A proline near the start of a helix, directly after a glycine, marks the middle of the binding site on the transcriptional repressor DicA from Cyanophyceae. Its ring offers a small nonpolar surface, and the rest of the site mixes tyrosines and leucines with polar loops.

The target sequence, which may be one domain of the protein, is: MAQADVTKFGTPVRPTNLIGPQVRYLRERLGLTQDELAGRLSRYGLELDYVKIGQIENGKRRVIDWELVGFARALGVSVDWLLYGDEGRL

The starting design is a minibinder of 63 residues: MSLRERLERVIRELGVDDDDWFVKRARRHFDNAERSINDPEKFKAHMNLIISVLEFIKEQQEQ

Predicted starting complex, target first:
């Protein structure tokens, strides 16, 4: 029996962030590039460039609480929807 | 091959456990898409969210 790379079978219990799939989905639905989303987020006080947004969308970067609020505001959804998808949708 | 079988094949190919937080979310979106077959906007939203979730899982595995 091969001792395969444990990381292929040991998916982390907690993801790096909860919102990446929803951010990507909403950004693409709005027809925005990651750089254009960065421009929107700056209106809400967030200093996230397109690299950091890509990292968030790909699960490579954590999201802190005021960033979460800013994403929700910029993308036009509730915080619950952003965290949980359809379970939090109002 | 049905869409459900295609989803399960992709999940198997990703090599993630059924208890994975986002695997469960992808399957829930699929169930909700099926329940929304008569609401094209909801159906499309759930299908696109499945795609986003699967890409997220894949990207987290890549170093």

Every structure and every effect on binding described here is a computed prediction, and none is an experimental observation. Each variant is made from the best design so far, called the reference, and compared with it. The starting design is the first reference, and it meets the target mainly through its second and third helices.

The first variant carries two swaps on the binder's helix 3, L49->T and V53->W. In the reference, L49 lies against target Y25 and W81, and V53 rests on the central proline, target P21. Predicted binding is far weaker, and no reliable bound structure emerges. Threonine may cover the aromatic rings poorly, or tryptophan may crowd the proline, but the pair cannot separate these explanations.

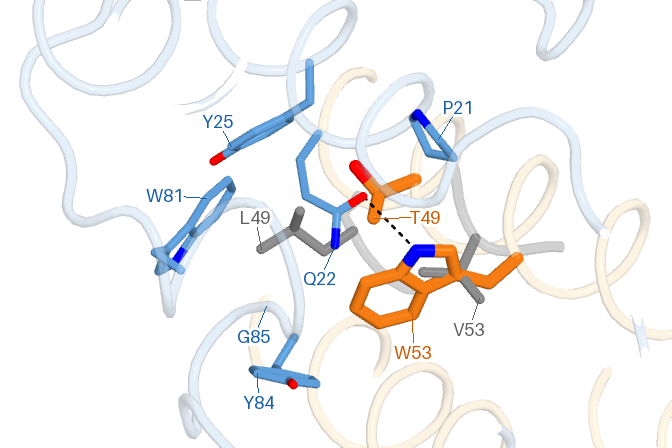
The binder swaps L49->T and V53->W, with old side chains in gray, new ones in orange, and target residues including P21, Y25 and W81 in blue. Each close-up shows one of several predicted models, with close polar atoms joined by dashes; the text goes by what most predictions agree on, which may be fewer bonds.

Next, R28->K is paired with F56->E. Binder R28 only grazes target D86, whereas F56 nestles among target N17, G20, P21, E57, N58 and G59. The pair is expected to hurt binding badly, and the binder's placement becomes uncertain. One plausible cause is the cost of putting a charged carboxylate where a nonpolar ring was enclosed, although the lysine may contribute.

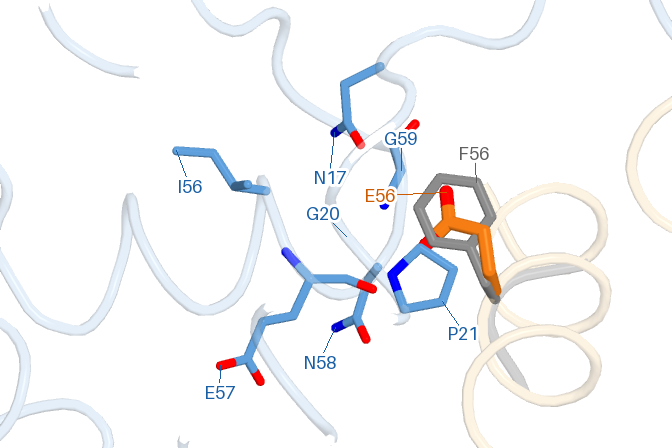
F56->E, overlaid on the reference pose near target G20, P21 and E57.

Another variant combines R25->L with F56->H, at that same enclosed position. Binder R25 hydrogen-bonds to target Q22 and the backbone of L18 and L83, and leans on Y84. Predicted binding is about the same, so the reference stays. Leucine keeps only the Y84 contact, while histidine touches target P21 and N58 and bonds to the backbone of E57. Both swaps could be harmless, or a gain from one could hide a loss from the other.

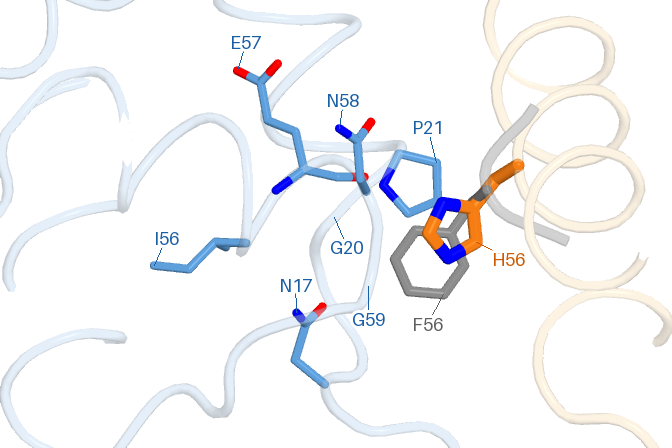
F56->H beside target P21, E57 and N58.

The swaps L49->S and S52->A shrink two side chains on helix 3, where L49 contacts target Y25 and W81 and S52 contacts target P21. Together they are predicted to impair binding severely, leaving no dependable model of the complex. As in the first variant, a small polar residue replaces L49. This suggests that the target's aromatic patch needs a nonpolar partner, though neither variant tests the position alone.

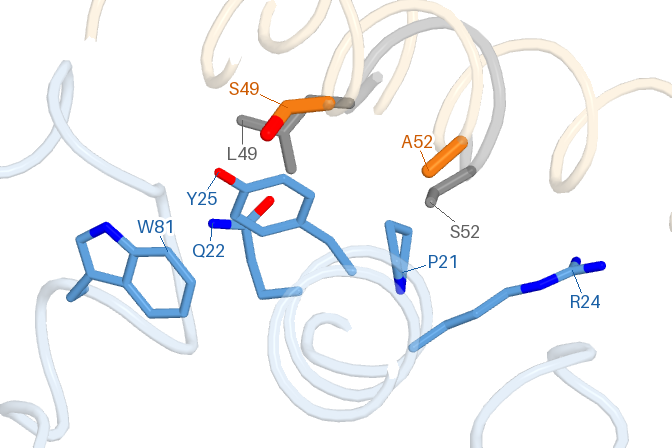
L49->S and S52->A facing target P21, Y25 and W81.

F22->L and Q60->R alter both contact helices. Binder F22 sits against target P15, L18 and P21, and Q60 touches target G59. The result is much weaker predicted binding, with no trustworthy pose to inspect. Leucine may fit the prolines less well than a flat ring does, and arginine may be unwelcome near the positive charge of target K60.

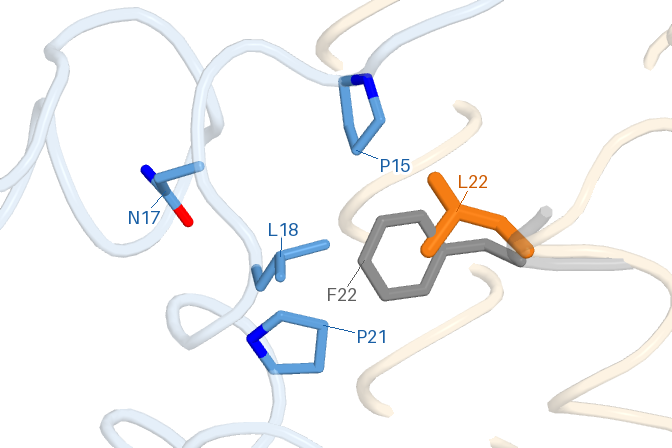
F22->L, overlaid on the reference pose near target P15, L18 and P21.

W21->F and F22->Y exchange neighboring aromatic residues on helix 2. W21 contacts target L18 and Y84, beside the patch of P15, L18 and P21 covered by F22. Predicted binding hardly changes, and the swaps are not kept. Binder F21 now meets target P15 and L18, while Y22 retains the old ring's partners and adds a hydrogen bond to the L18 backbone. Binder R25 loses its own bond to that backbone, so the variant seems to trade contacts while preserving aromatic cover.

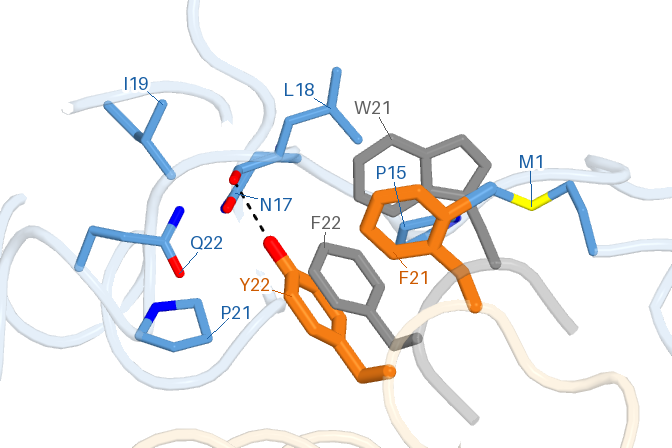
W21->F and F22->Y beside target P15, L18 and P21.

On helix 3, H46->Y comes with S52->L. H46 has no stable contact with the target, and S52 touches target P21. Predicted binding is stronger, and this variant becomes the reference. Y46 reaches target L90, and L52 lies against target R24 and Y25. Both swaps probably bury more nonpolar surface, since even arginine offers a hydrocarbon stem to pack against, but their separate shares are unknown.

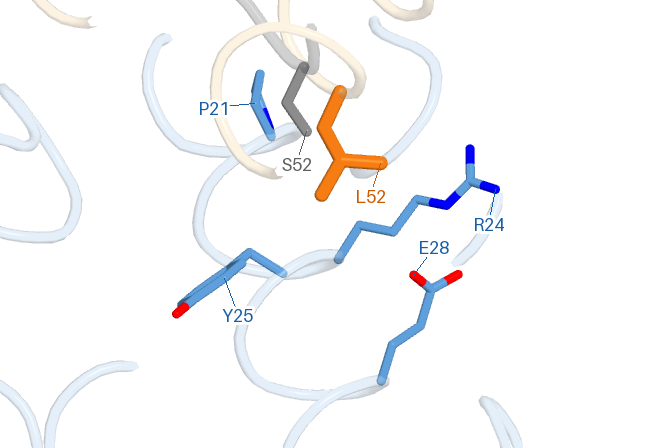
S52->L with target P21, R24, Y25 and E28.

The single swap F56->Y adds a hydroxyl to the ring held among target N17, G20, P21 and E57 to G59. It is predicted to impair binding greatly. Tyrosine hydrogen-bonds to the backbone of target E57 and G59, but its packing is reduced to P21 and N58. Binder L52 also loses target R24, and binder V53 loses P21. The site appears too snug for the extra atom, and the new hydrogen bonds do not seem to repay the disturbed packing.

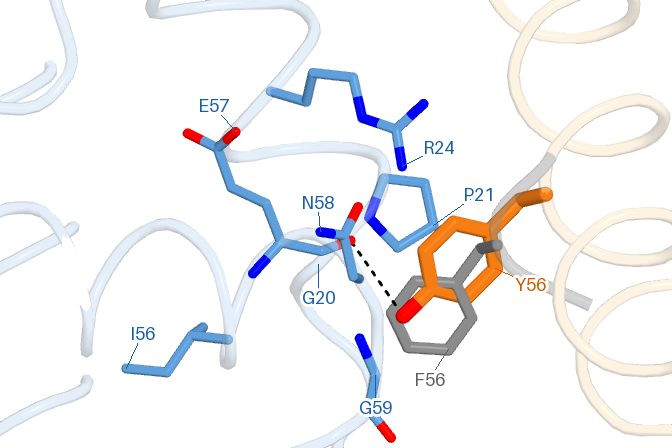
F56->Y among target P21, E57, N58 and G59.

R25->L now returns alone, removing the arginine that bonds to target Q22 and the L18 and L83 backbone and rests on Y84. The swap is expected to help binding and is carried forward. L25 packs against target Y84 and L90. Binder W21 also gains L90, while binder R28 and H29 bond to the backbone of target G88 and Y84, respectively. Leucine probably completes a nonpolar cluster without the cost of stripping water from a charge. Its earlier neutral showing may reflect the accompanying F56->H or the different reference.

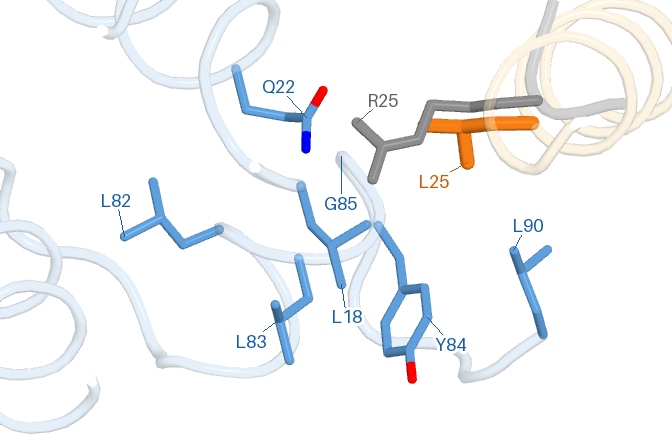
R25->L with target L18, Q22, Y84 and L90.

In this background, F56->Y is combined with Q60->R. F56 still occupies its niche by target G20 and P21, while Q60 now touches target P15 and G59 and bonds to the T16 backbone. Predicted binding is far weaker, and the complex cannot be modelled with confidence. The tyrosine could be enough to explain this, so the arginine's effect remains unresolved.

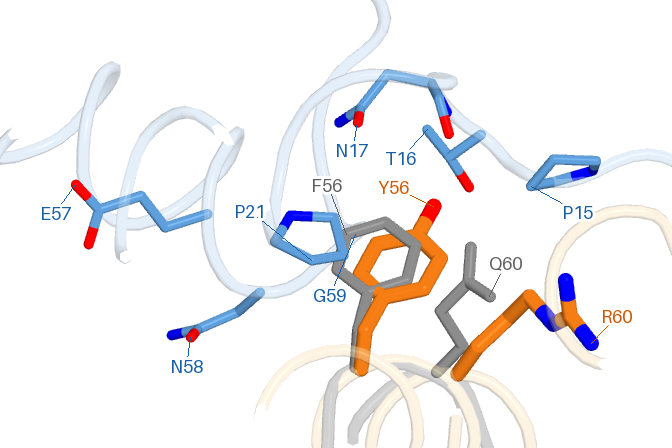
F56->Y and Q60->R, overlaid on the reference pose near target T16, P21 and G59.

A further variant joins D17->N to F56->Y. Binder D17 lies in a loop and makes no lasting target contact, unlike the closely surrounded F56. These swaps are expected to hurt binding greatly, and they yield no convincing bound arrangement. Removing the loop's charge apparently does not make up for a poorly fitting tyrosine.

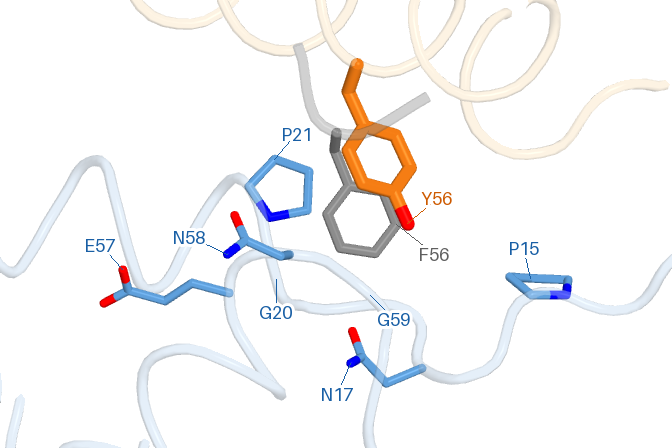
F56->Y near target N17, G20, P21 and N58.

R28->K and E55->D each preserve a charge. Binder R28 forms a salt bridge with target D86, bonds to the G88 backbone and touches G88 and L90, while binder E55 forms a salt bridge with target R24. Predicted binding is essentially unchanged, and the reference stands. K28 keeps the bridge to D86 and the L90 contact, but the shorter D55 loses steady contact with the target. The bridge to R24 therefore seems to add little, as is common for ion pairs exposed to water.

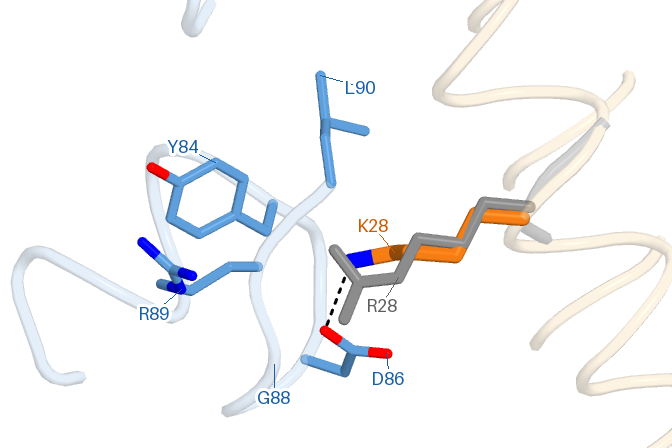
R28->K beside target D86, G88 and L90.

W21->G removes the binder side chain that spans target L18, Y84 and L90. Predicted binding falls sharply, and no clear pose remains. Glycine leaves this nonpolar surface uncovered, and its flexibility may also loosen helix 2.

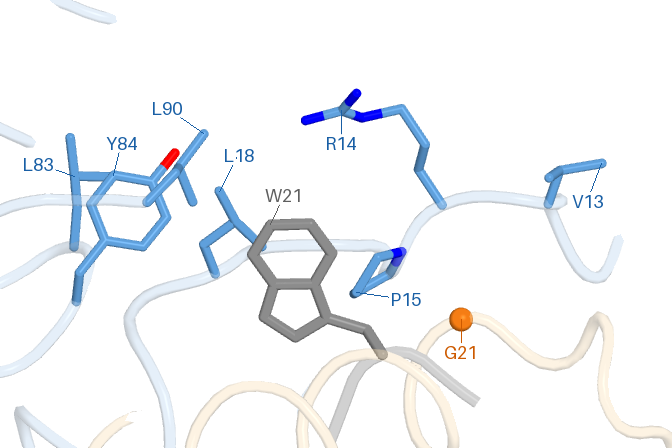
W21->G with target L18, Y84 and L90.

Near the end of helix 3, E59->T is paired with Q60->E. Binder E59 forms a salt bridge with target R24, touches N58 and bonds through its backbone to K60. Binder Q60 contacts target P15, G59 and the T16 backbone. The pair is predicted to improve binding and becomes the new reference. T59 gives up the salt bridge but bonds to the backbone of target N58. E60 bonds to both the side chain and backbone of target T16, and its own backbone bonds to target N58 and K60. This closer polar fit probably explains the gain, which cannot be assigned to either swap alone.

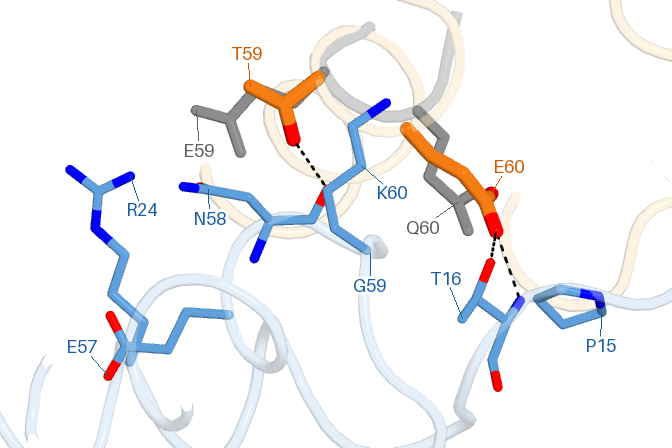
E59->T and Q60->E beside target T16, N58, G59 and K60.

W21->I places a branched aliphatic residue where tryptophan now covers target P15, L18, Y84 and L90. Binding is predicted to be much weaker, with the binder's position left in doubt. Since phenylalanine is tolerated here alongside F22->Y, while glycine and isoleucine are not, the patch seems to need a broad ring as well as nonpolar character.

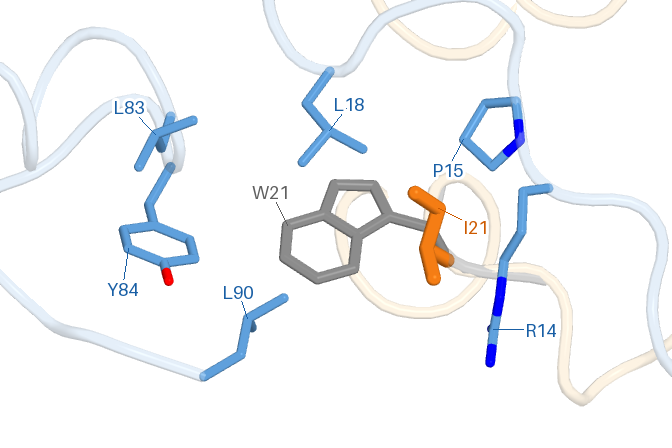
W21->I, overlaid on the reference pose near target P15, L18, Y84 and L90.

F22->N and F56->Y change the two binder phenylalanines that flank target P21. F22 also touches target P15, N17 and L18, and F56 reaches N17, G20 and E57 to G59. The combination is expected to hurt binding severely and gives no reliable complex. Asparagine probably sacrifices ring packing, but the tyrosine's own penalty obscures its effect.

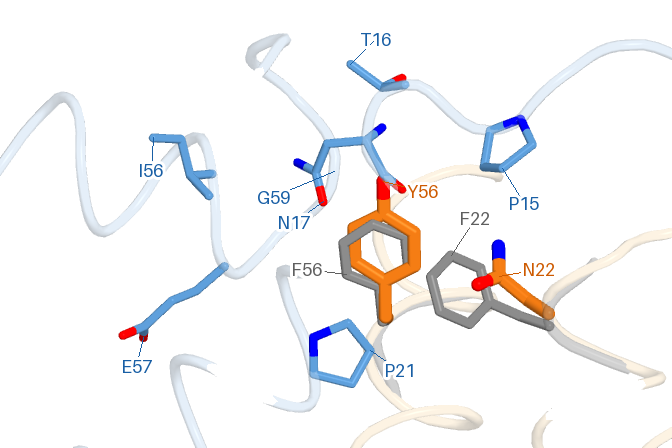
F22->N and F56->Y, overlaid on the reference pose near target P15, P21 and E57.

F22->E changes only the binder ring that lies against target P15, N17, L18 and P21. This swap is predicted to impair binding greatly, and the new contacts cannot be assigned with confidence. A carboxylate is likely a poor partner for proline and leucine side chains, which cannot replace the water it sheds.

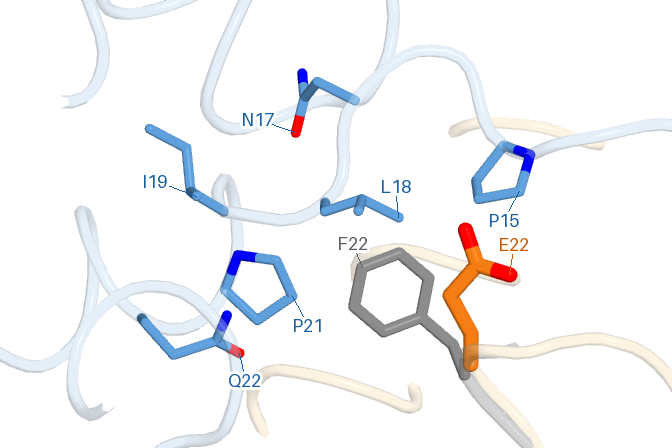
F22->E, overlaid on the reference pose near target P15, L18 and P21.

The best design overall carries R25->L, H46->Y, S52->L, E59->T and Q60->E. Its predicted binding is far stronger than that of the starting design, and its interface is modelled with confidence.

Its sequence is: MSLRERLERVIRELGVDDDDWFVKLARRHFDNAERSINDPEKFKAYMNLIILVLEFIKTEQEQ

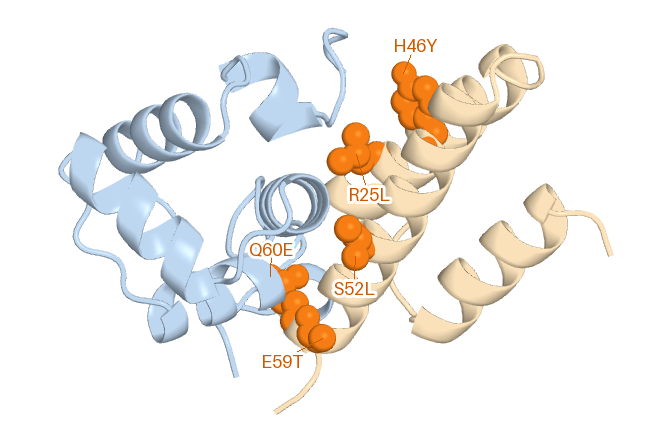
The whole final complex, with the target in pale blue, the binder in pale orange and the side chains that differ from the start as orange spheres.

Against this target, the predictions favor aromatic rings at binder positions 21, 22 and 56. W21 and F22 cover the surface around target P15, L18 and P21, and a phenylalanine and tyrosine pair serves about as well. Glycine or isoleucine at 21 and glutamate at 22 are to be avoided. Position 56 favors phenylalanine against target G20 and P21. Tyrosine is strongly disfavored there despite its hydrogen bonds, while the evidence against glutamate and for tolerance of histidine comes only from paired swaps.

Around these rings, the predictions favor leucine at binder position 25, against target Y84 and L90. Paired swaps also support leucines at 49 and 52 against target Y25, and suggest caution with small polar residues at 49 or great bulk at 53. Binder Y46 accompanies L52 but has no steady contact in the final interface, so its value is uncertain. At the edges, the favored design keeps a positive residue at binder position 28 beside target D86, and uses T59 and E60 to hydrogen-bond with target T16, N58 and K60. Polar contacts seem most useful to predicted binding at this rim, where they leave the close nonpolar packing of the center intact.